# Nanobody replacements against a bacterial YceI-like protein

Target, a bacterial lipid/polyisoprenoid-binding YceI-like domain-containing protein: MSATTELQIPAGTWAVDASHTEVGFVARHLMVSKVRGTFREVSGTVEIAEDVTKSTVDVTAQIASVETGSADRDTHLKSGDFFDAETYPTMHFVSTSFDGATLTGDLTIKDVTKPVSFEVDFGGVGQDPWGNTKAGFEATTTVNRKDWGLTWNAAVEGGGVLVSDKITINIDVQLAKQA

Starting nanobody: EVQLVESGGGLVQPGGSLRLSCAASGRTSSLDIMAWFRQAPGQEREFVAGIFLRYGITLYADSVRGRFTNSRDNSKNTLYLQMNSLRAEDTAVYYCAAKEDDWIPTKGDPGGWDYWGQGTLVTVSS

Backbone model:
């Protein structure tokens, strides 16, 4: 059952478990295929309140950790045409509200901050083999990359563009309860 | 390994036309993109036109859009560049290039291309 009132996670401070967390994205390429990528170096904290709707999220991803399956594309994404990782090495999300299902917050990419809302699905709470308390979440949204000035593209013959503006973000996060 | 051989360069008057050919041989089935670059004396090599081999989708530099047409003959592994309405600034050595990745980065960076031809000279003068 995925109703928002069933988020039964112990209150307290939880940290992102980077080794079991994946911030993924999907764009269309040449109008006929999908490019999938991930950011694998992710850190941050989630403060779970007794009333879960007062919980907060503060998460950072390292741009240099981007992987799309093409070395040329990964290099290009880190350049001034896209993220400009030398100047802006991270992207940052700070929550502003949570209603039990929709997490809204300010997403900063480069020098631009815009509100984004994620649909959140709670995967459960358990213990790993070493006795650590872990929680799993999935989060999904669609954004327009131009809202953050990520406008690089190329026109192709017959109409259309090389890369879509709409980007789907899919997050699989594990959190570890702090002492 | 892939080898690329250009031909068709020459002297032409402004407003004229010329067709370049690039013959590819070797393990050409591994290629995702073929392209034309050009280099004028004292200038950096610049992207002219490219084609995604699987889909037949083409890209052009703004400076040549509407004047140059990129095409290919898959049965002969040959890439063509039809150059119309030629101008003095089109004078350059034209290079055929190919890569085994379907991503075209910032145009003007020749370092991301796996194979290059020897070049063919195009001179546009009255």
């Amino acid at each position: 059952m995925s109703a928002t009132t069933e988020l039964q996670i112990p209150a307290g401070t939880w940290a992102v478990d980077a080794s079991h967390t994946e911030v993924g994205f999907v764009a269309r390429h040449l109008m006929v295929s999908k490019v999938r990528g991930t950011f694998r170096e992710v850190s941050g904290t989630v403060e779970i309140a007794e009333d879960v709707t007062k919980s907060t999220v503060d998460v950072t991803a390292q741009i240099a950790s981007v992987e799309t399956g093409s070395a040329d594309r990964d290099t290009h994404l880190k350049s001034g045409d896209f993220f400009d990782a030398e100047t802006y090495p991270t992207m940052h999300f700070v929550s502003t509200s949570f209603d039990g299902a929709t997490l809204t917050g300010d997403l900063t990419i480069k020098d631009v901050t815009k509100p984004v809302s994620f649909e959140v699905d709670f995967g459960g709470v358990g213990q790993d083999p070493w006795g650590n308390t872990k929680a799993g979440f999935e989060a999904t949204t669609t954004v327009n990359r131009k809202d953050w000035g990520l406008t690089w593209n190329a026109a192709v013959e017959g109409g259309g563009v090389l890369v879509s503006d709409k980007i789907t973000i899919n997050i699989d996060v594990q959190l570890a309860k702090q002492a | 390994e892939v080898q690329l051989v250009e031909s068709g360069g020459g002297l032409v008057q402004p407003g004229g036309s010329l067709r370049l050919s690039c013959a590819a041989s070797g393990r050409t089935s591994s290629l995702d993109i073929m392209a034309w670059f050009r280099q004028a004396p004292g200038q950096e090599r610049e992207f002219v036109a490219g084609i995604f081999l699987r889909y037949g989708i083409t890209l052009y530099a703004d400076s040549v859009r509407g004047r140059f047409t990129n095409s290919r003959d898959n049965s002969k592994n040959t890439l063509y560049l039809q150059m119309n309405s030629l101008r003095a600034e089109d004078t350059a050595v034209y290079y055929c290039a190919a890569k085994e990745d379907d991503w075209i980065p910032t145009k003007g960076d020749p370092g991301g291309w796996d194979y290059w031809g020897q070049g063919t000279l195009v001179t546009v003068s009255s």

The target site combines a hydrophobic surface (L30, M31, V32, V35, F82, W152, V156, L162, V163) with polar residues: H29 and S33 in strands, S70 and E157 in loops, and helical D72, R73 and H76. The binder's CDR2 lies against target L30, V156 and E157, while CDR3 reaches the helical residues and nearby aromatics.

All structures and effects on binding come from computation, not experiment. Numbering is sequential along each chain, not by an antibody scheme. Replacements are always in the binder, and each round builds on the best design so far, called the reference.

## Round 1: Y55L, K99P, G112Y

In CDR2, Y55 rests on target L30 and V32. In CDR3, K99 forms a salt bridge with target D72, which G112 only grazes. The variant is predicted to bind worse and is dropped.

No reliable pose emerges. Proline cannot keep the salt bridge and restricts the backbone, a plausible cost, though the three replacements are not separated.

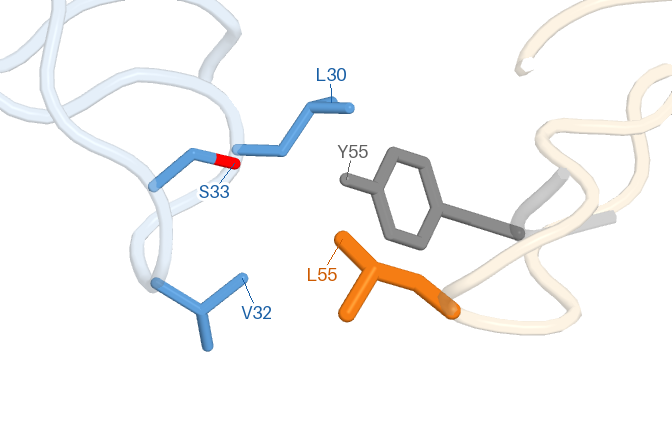
Y55L near target L30, V32 and S33, with the old side chain gray, the new one orange and target residues blue. Only one of the repeated predictions is pictured each time, with dashes for its possible hydrogen bonds; the text goes by what most predictions agree on, which may be fewer bonds.

## Round 2: I57M, W103Y, P105G

CDR2's I57 touches target L30 and V156. In CDR3, W103 contacts target H29, D72, R73, F82, W152 and V163 and hydrogen-bonds to H76, against which binder P105 also sits. Relative to the reference, predicted binding deteriorates.

The model cannot place this variant with confidence. A smaller ring at 103 may fill less of the site, and glycine may loosen the loop.

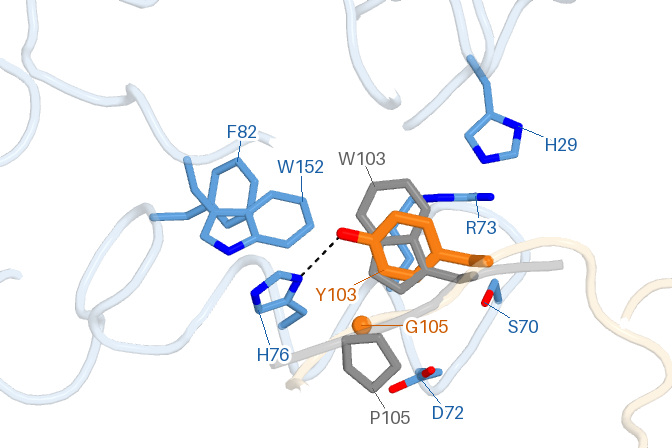
W103Y and P105G with target H29, D72, R73, H76, F82 and W152.

## Round 3: D102S, G112Y

CDR3's D102 lies against target H29 and pairs with R73, while G112 skims target D72. Computed binding strength seems about level with the reference, which stays.

S102 gives up the salt bridge and hardly reaches H29. Y112 settles against target D72 as W103 leaves it, and binder framework R65 gains a salt bridge to target E157. Gains and losses may cancel.

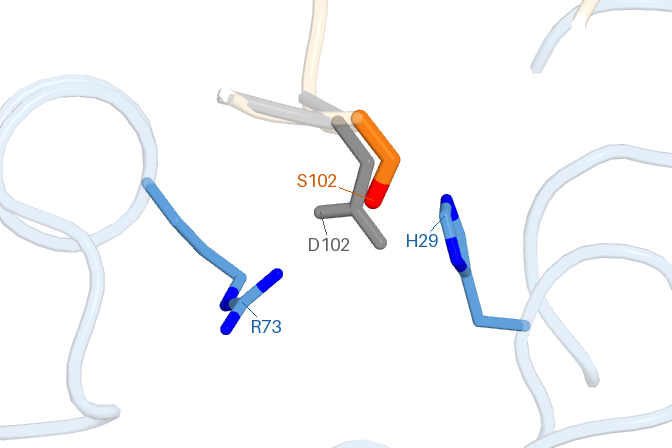
D102S beside target H29 and R73.

## Round 4: T58H

CDR2's T58 touches target E157, and their backbones share a hydrogen bond. The variant is predicted to perform roughly on par with the reference and is not kept.

H58 preserves both interactions, although binder W103 loses contact with target D72. A bond between backbones probably depends little on the side chain.

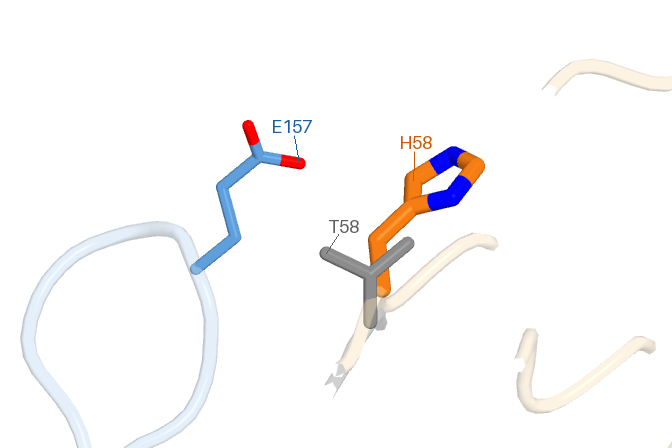
T58H beside target E157.

## Round 5: F52S, D101N, D102A

CDR2's F52 covers target L30 and L162. CDR3's D101 hydrogen-bonds to target S70 near the like-charged D72, and D102 meets target H29 and R73. The modelled interface binds worse, so the starting design stays.

There is no dependable pose. Serine is a poor substitute for a ring between two leucines, which may matter, but two charges disappear at the same time.

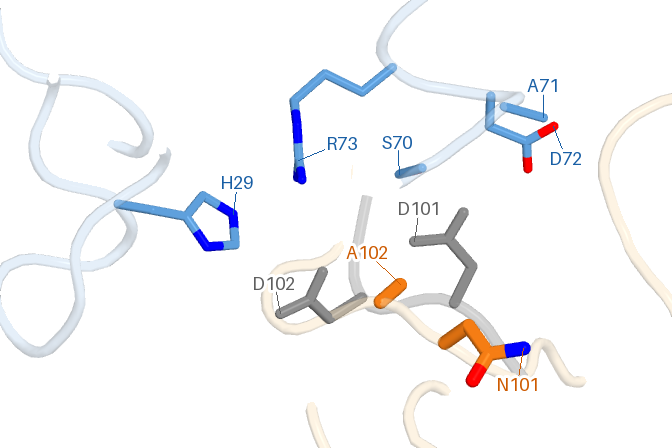
D101N and D102A laid onto the earlier design's pose, with target H29, S70, D72 and R73.

## Round 6: W103H

W103 hydrogen-bonds to target H76 and has hydrophobic neighbors in target F82, W152 and V163. Predicted binding declines against the reference.

No trustworthy pose remains, and this time a single replacement is responsible. Histidine can still donate a hydrogen bond, so the site likely needs tryptophan's broad, nonpolar ring system. That also fits the tyrosine variant of round 2.

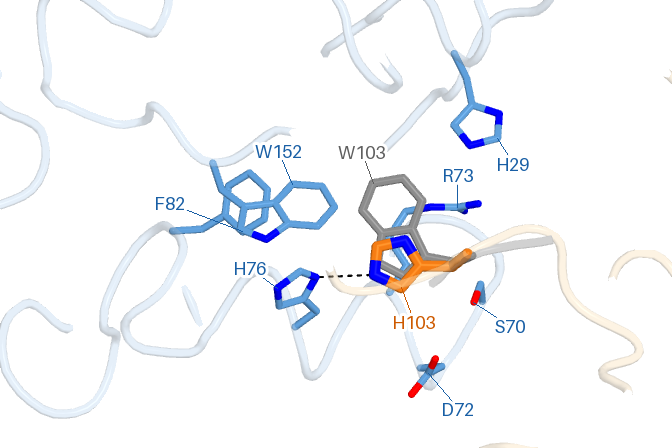
W103H among target H29, D72, R73, H76, F82 and W152.

## Round 7: Y55E, I57Y, G112Y

Y55 lies on target L30 and V32, I57 on target L30 and V156, and G112 just reaches target D72. Computed binding strength seems higher, and the variant becomes the reference.

E55 keeps L30, leaves V32 and hydrogen-bonds to target S33. Y57 covers the same partners as isoleucine, and Y112 leans on D72. Binder W103 trades target H29 and D72 for L162, and binder R65 pairs with target E157. The new hydrogen bond and larger rings may fit the surface better, but no single replacement can be credited.

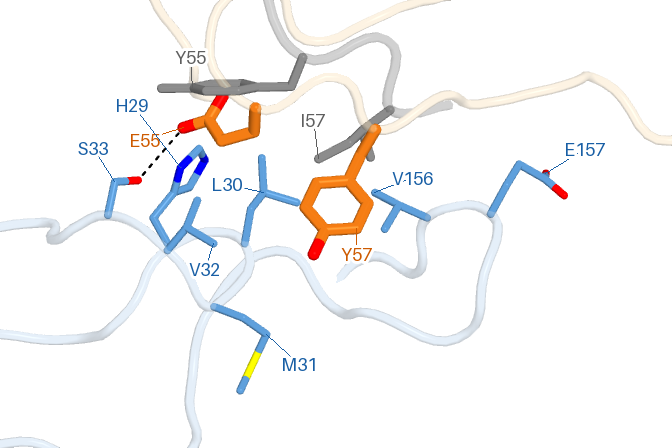
Y55E and I57Y with target L30, M31, V32, S33 and V156.

## Round 8: R54K, K99S

CDR2's R54 has no lasting target contact, while K99 pairs with target D72. The variant is predicted to perform far worse than the reference.

Its placement is uncertain. Serine is too short and uncharged to maintain the salt bridge, though the change at 54 could also contribute.

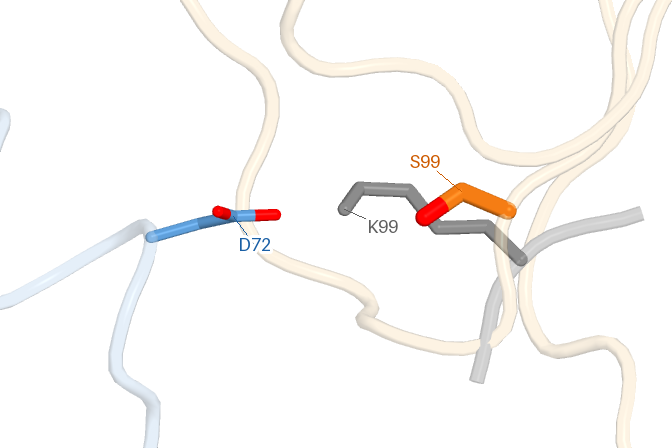
K99S beside target D72.

## Round 9: R54G

R54, without a steady partner on the target, is now replaced alone. The modelled interface binds far worse, and the reference stands.

No reliable pose is found, and the contacts do not explain the loss. Arginine may support the shape of CDR2, which would also caution against blaming round 8 entirely on K99S.

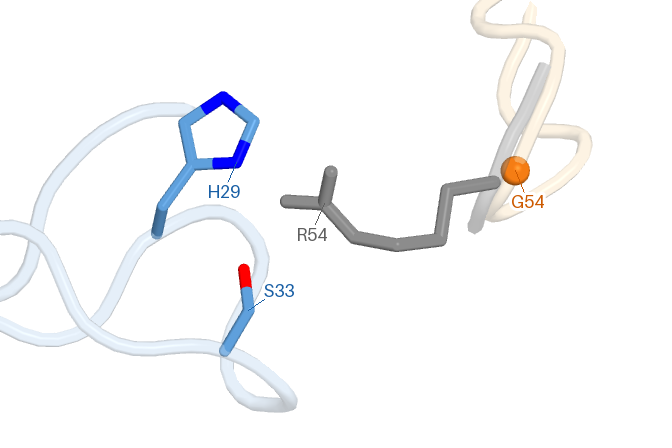
R54G near target H29 and S33.

## Round 10: F52Y

F52 sits against target L30 and L162. Relative to the reference, predicted binding is essentially unchanged, and F52 stays.

Y52 touches the same leucines. The ring appears to do the work, with the hydroxyl tolerated but finding no partner.

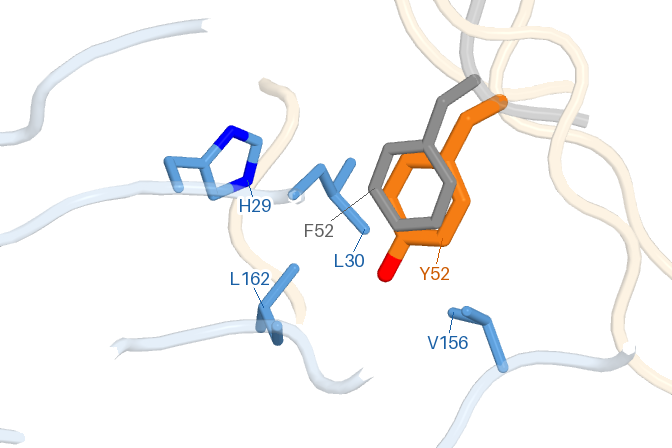
F52Y with target H29, L30, V156 and L162.

## Round 11: Y57L, Y112D

Y57 covers target L30 and V156, and Y112 rests against target D72. Computed binding strength seems far lower than for the reference.

The variant has no well-defined pose. Aspartate at 112 would put a negative charge near D72, while leucine offers less surface at 57. Either could be costly.

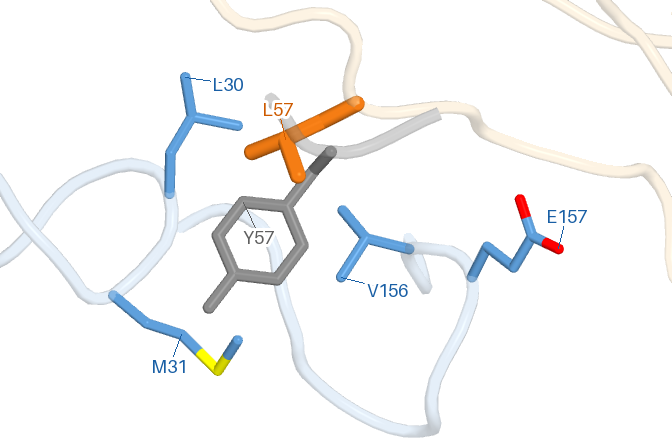
Y57L with target L30, M31, V156 and E157.

## Round 12: Y57R, D101L, P105F

Y57 contacts target L30 and V156, D101 hydrogen-bonds to target S70, and P105 touches target H76. The variant is predicted to perform much worse than the reference.

The model settles on no dependable pose. Possible causes include a charge on the hydrophobic patch, the missing bond to S70 and a bulky ring replacing a loop-stiffening proline.

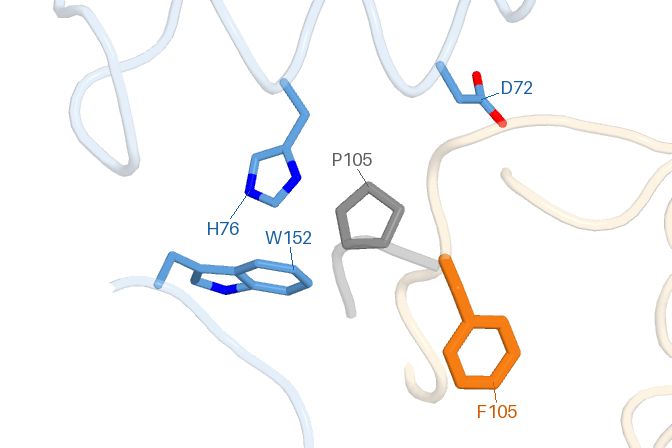
P105F laid onto the earlier design's pose, with target D72, H76 and W152.

## Round 13: D102S

D102 touches target H29, makes a backbone hydrogen bond to it and forms a salt bridge with target R73. The modelled interface binds better, and S102 enters the reference.

Serine stays against H29 and hydrogen-bonds to it, without the salt bridge. A small polar group may fit here at a lower desolvation cost. In round 3, S102 and Y112 brought no gain without E55 and Y57, so the surrounding design seems to matter.

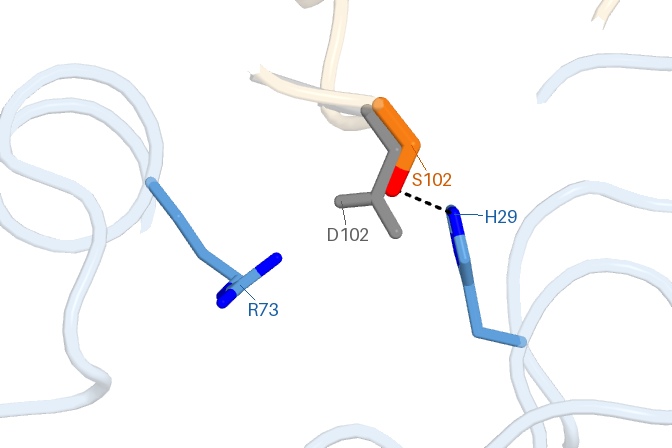
D102S with target H29 and R73.

## Round 14: K99R, T106N

K99 pairs with target D72, while CDR3's T106 has no persistent target contact. Predicted binding improves on the reference, and both replacements are carried forward.

R99 keeps the salt bridge, N106 remains without a steady partner, and binder W103 gains target V35. Arginine's broad charged group may hold D72 better, or N106 may adjust the loop. Their effects are not separated.

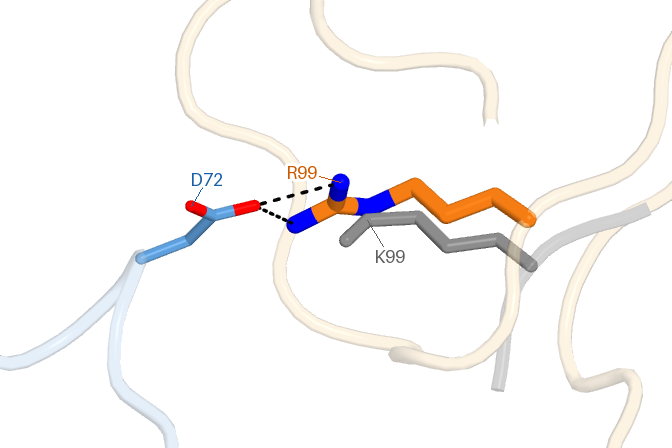
K99R beside target D72.

## Round 15: S102R, P105T

S102 touches and hydrogen-bonds to target H29, and P105 lies against target H76. Computed binding strength seems far below that of the reference.

R102 still touches H29 and bonds to the backbone of target K34, but brings positive charge near target R73. T105 contacts target H76 and W152. Binder E55 gains target V32, while W103 loses V35. Repulsion and a looser loop may outweigh the added contacts.

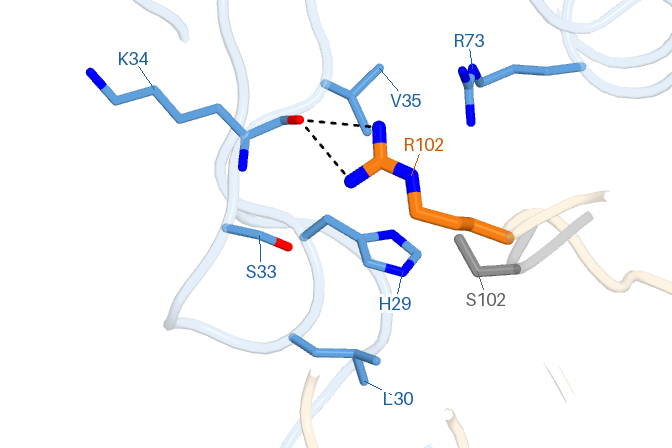
S102R with target H29, S33, K34, V35 and R73.

## Round 16: G56R, Y57I, R99K

CDR2's G56 has no regular target contact, Y57 now spans target L30, M31 and V156, and R99 pairs with target D72. The variant is predicted to perform far worse than the reference.

R56 finds no partner, I57 misses M31, and K99 retains the salt bridge. Binder S102 loses its hydrogen bond to target H29, W103 exchanges target V35 for H29, and E55 gains target V32. Undoing two earlier replacements may hurt, as may losing a glycine that could help CDR2 turn.

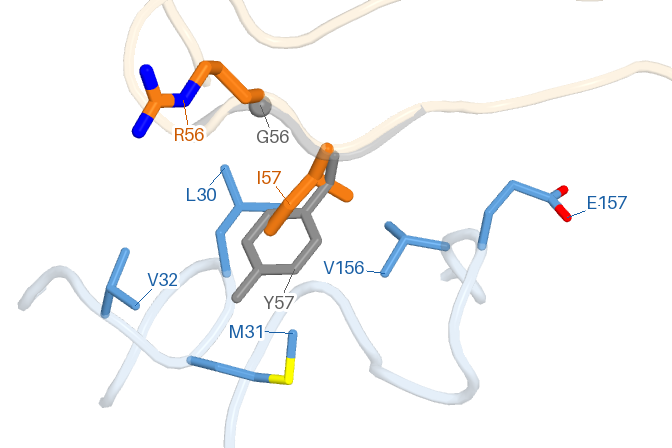
Y57I and G56R with target L30, M31, V32, V156 and E157.

## Round 17: D101E, P105V, Y112Q

D101 bonds to target S70, P105 touches target H76, and Y112 rests on target D72. The modelled interface binds much worse, and the reference is retained.

E101 trades S70 for a salt bridge with target R73, V105 keeps H76, and Q112 loses steady contact. Binder Y60 also loses a backbone hydrogen bond to target E157. The new ion pair apparently cannot offset these losses.

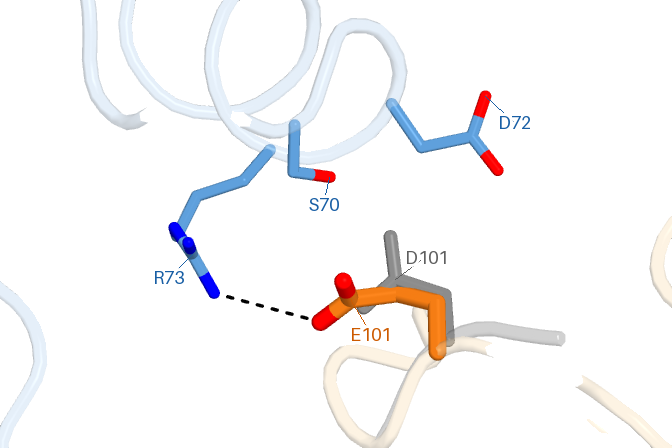
D101E with target S70, D72 and R73.

## What the predictions favor

The best design comes from round 14 and carries Y55E, I57Y, K99R, D102S, T106N and G112Y. Its modelled interface is confident, and it is predicted to bind far better than the start.

Final nanobody: EVQLVESGGGLVQPGGSLRLSCAASGRTSSLDIMAWFRQAPGQEREFVAGIFLREGYTLYADSVRGRFTNSRDNSKNTLYLQMNSLRAEDTAVYYCAAREDSWIPNKGDPGYWDYWGQGTLVTVSS

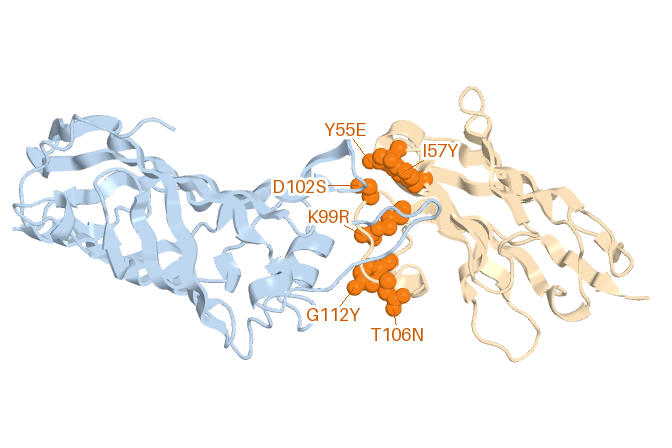
The final complex, with the target pale blue, the binder pale orange and side chains that differ from the start as orange spheres.

The predictions favor tryptophan at binder 103, against target V35, R73, F82, W152, L162 and V163 and bonded to H76. In CDR2, they favor aromatic rings at 52 (F or Y) and 57 (Y) over the patch around target L30 and V156. Target E157 is held by the binder's backbone at 58, where T or H serves, and by framework Y60 and R65.

Around this core, the preferred binder has a positive residue at 99 for target D72, serine at 102 for target H29, glutamate at 55 for target S33 and tyrosine at 112 against D72. It also keeps D101 and P105, though their replacements were tried only in combinations. Of these preferences, only W103 and S102 are supported by single replacements that change predicted binding.

The predictions argue against shrinking W103 and against removing R54, despite its lack of steady contacts. More tentatively, they discourage losing the charge at 99, placing an acid at 112 near target D72, or placing a positive charge at 102 near target R73.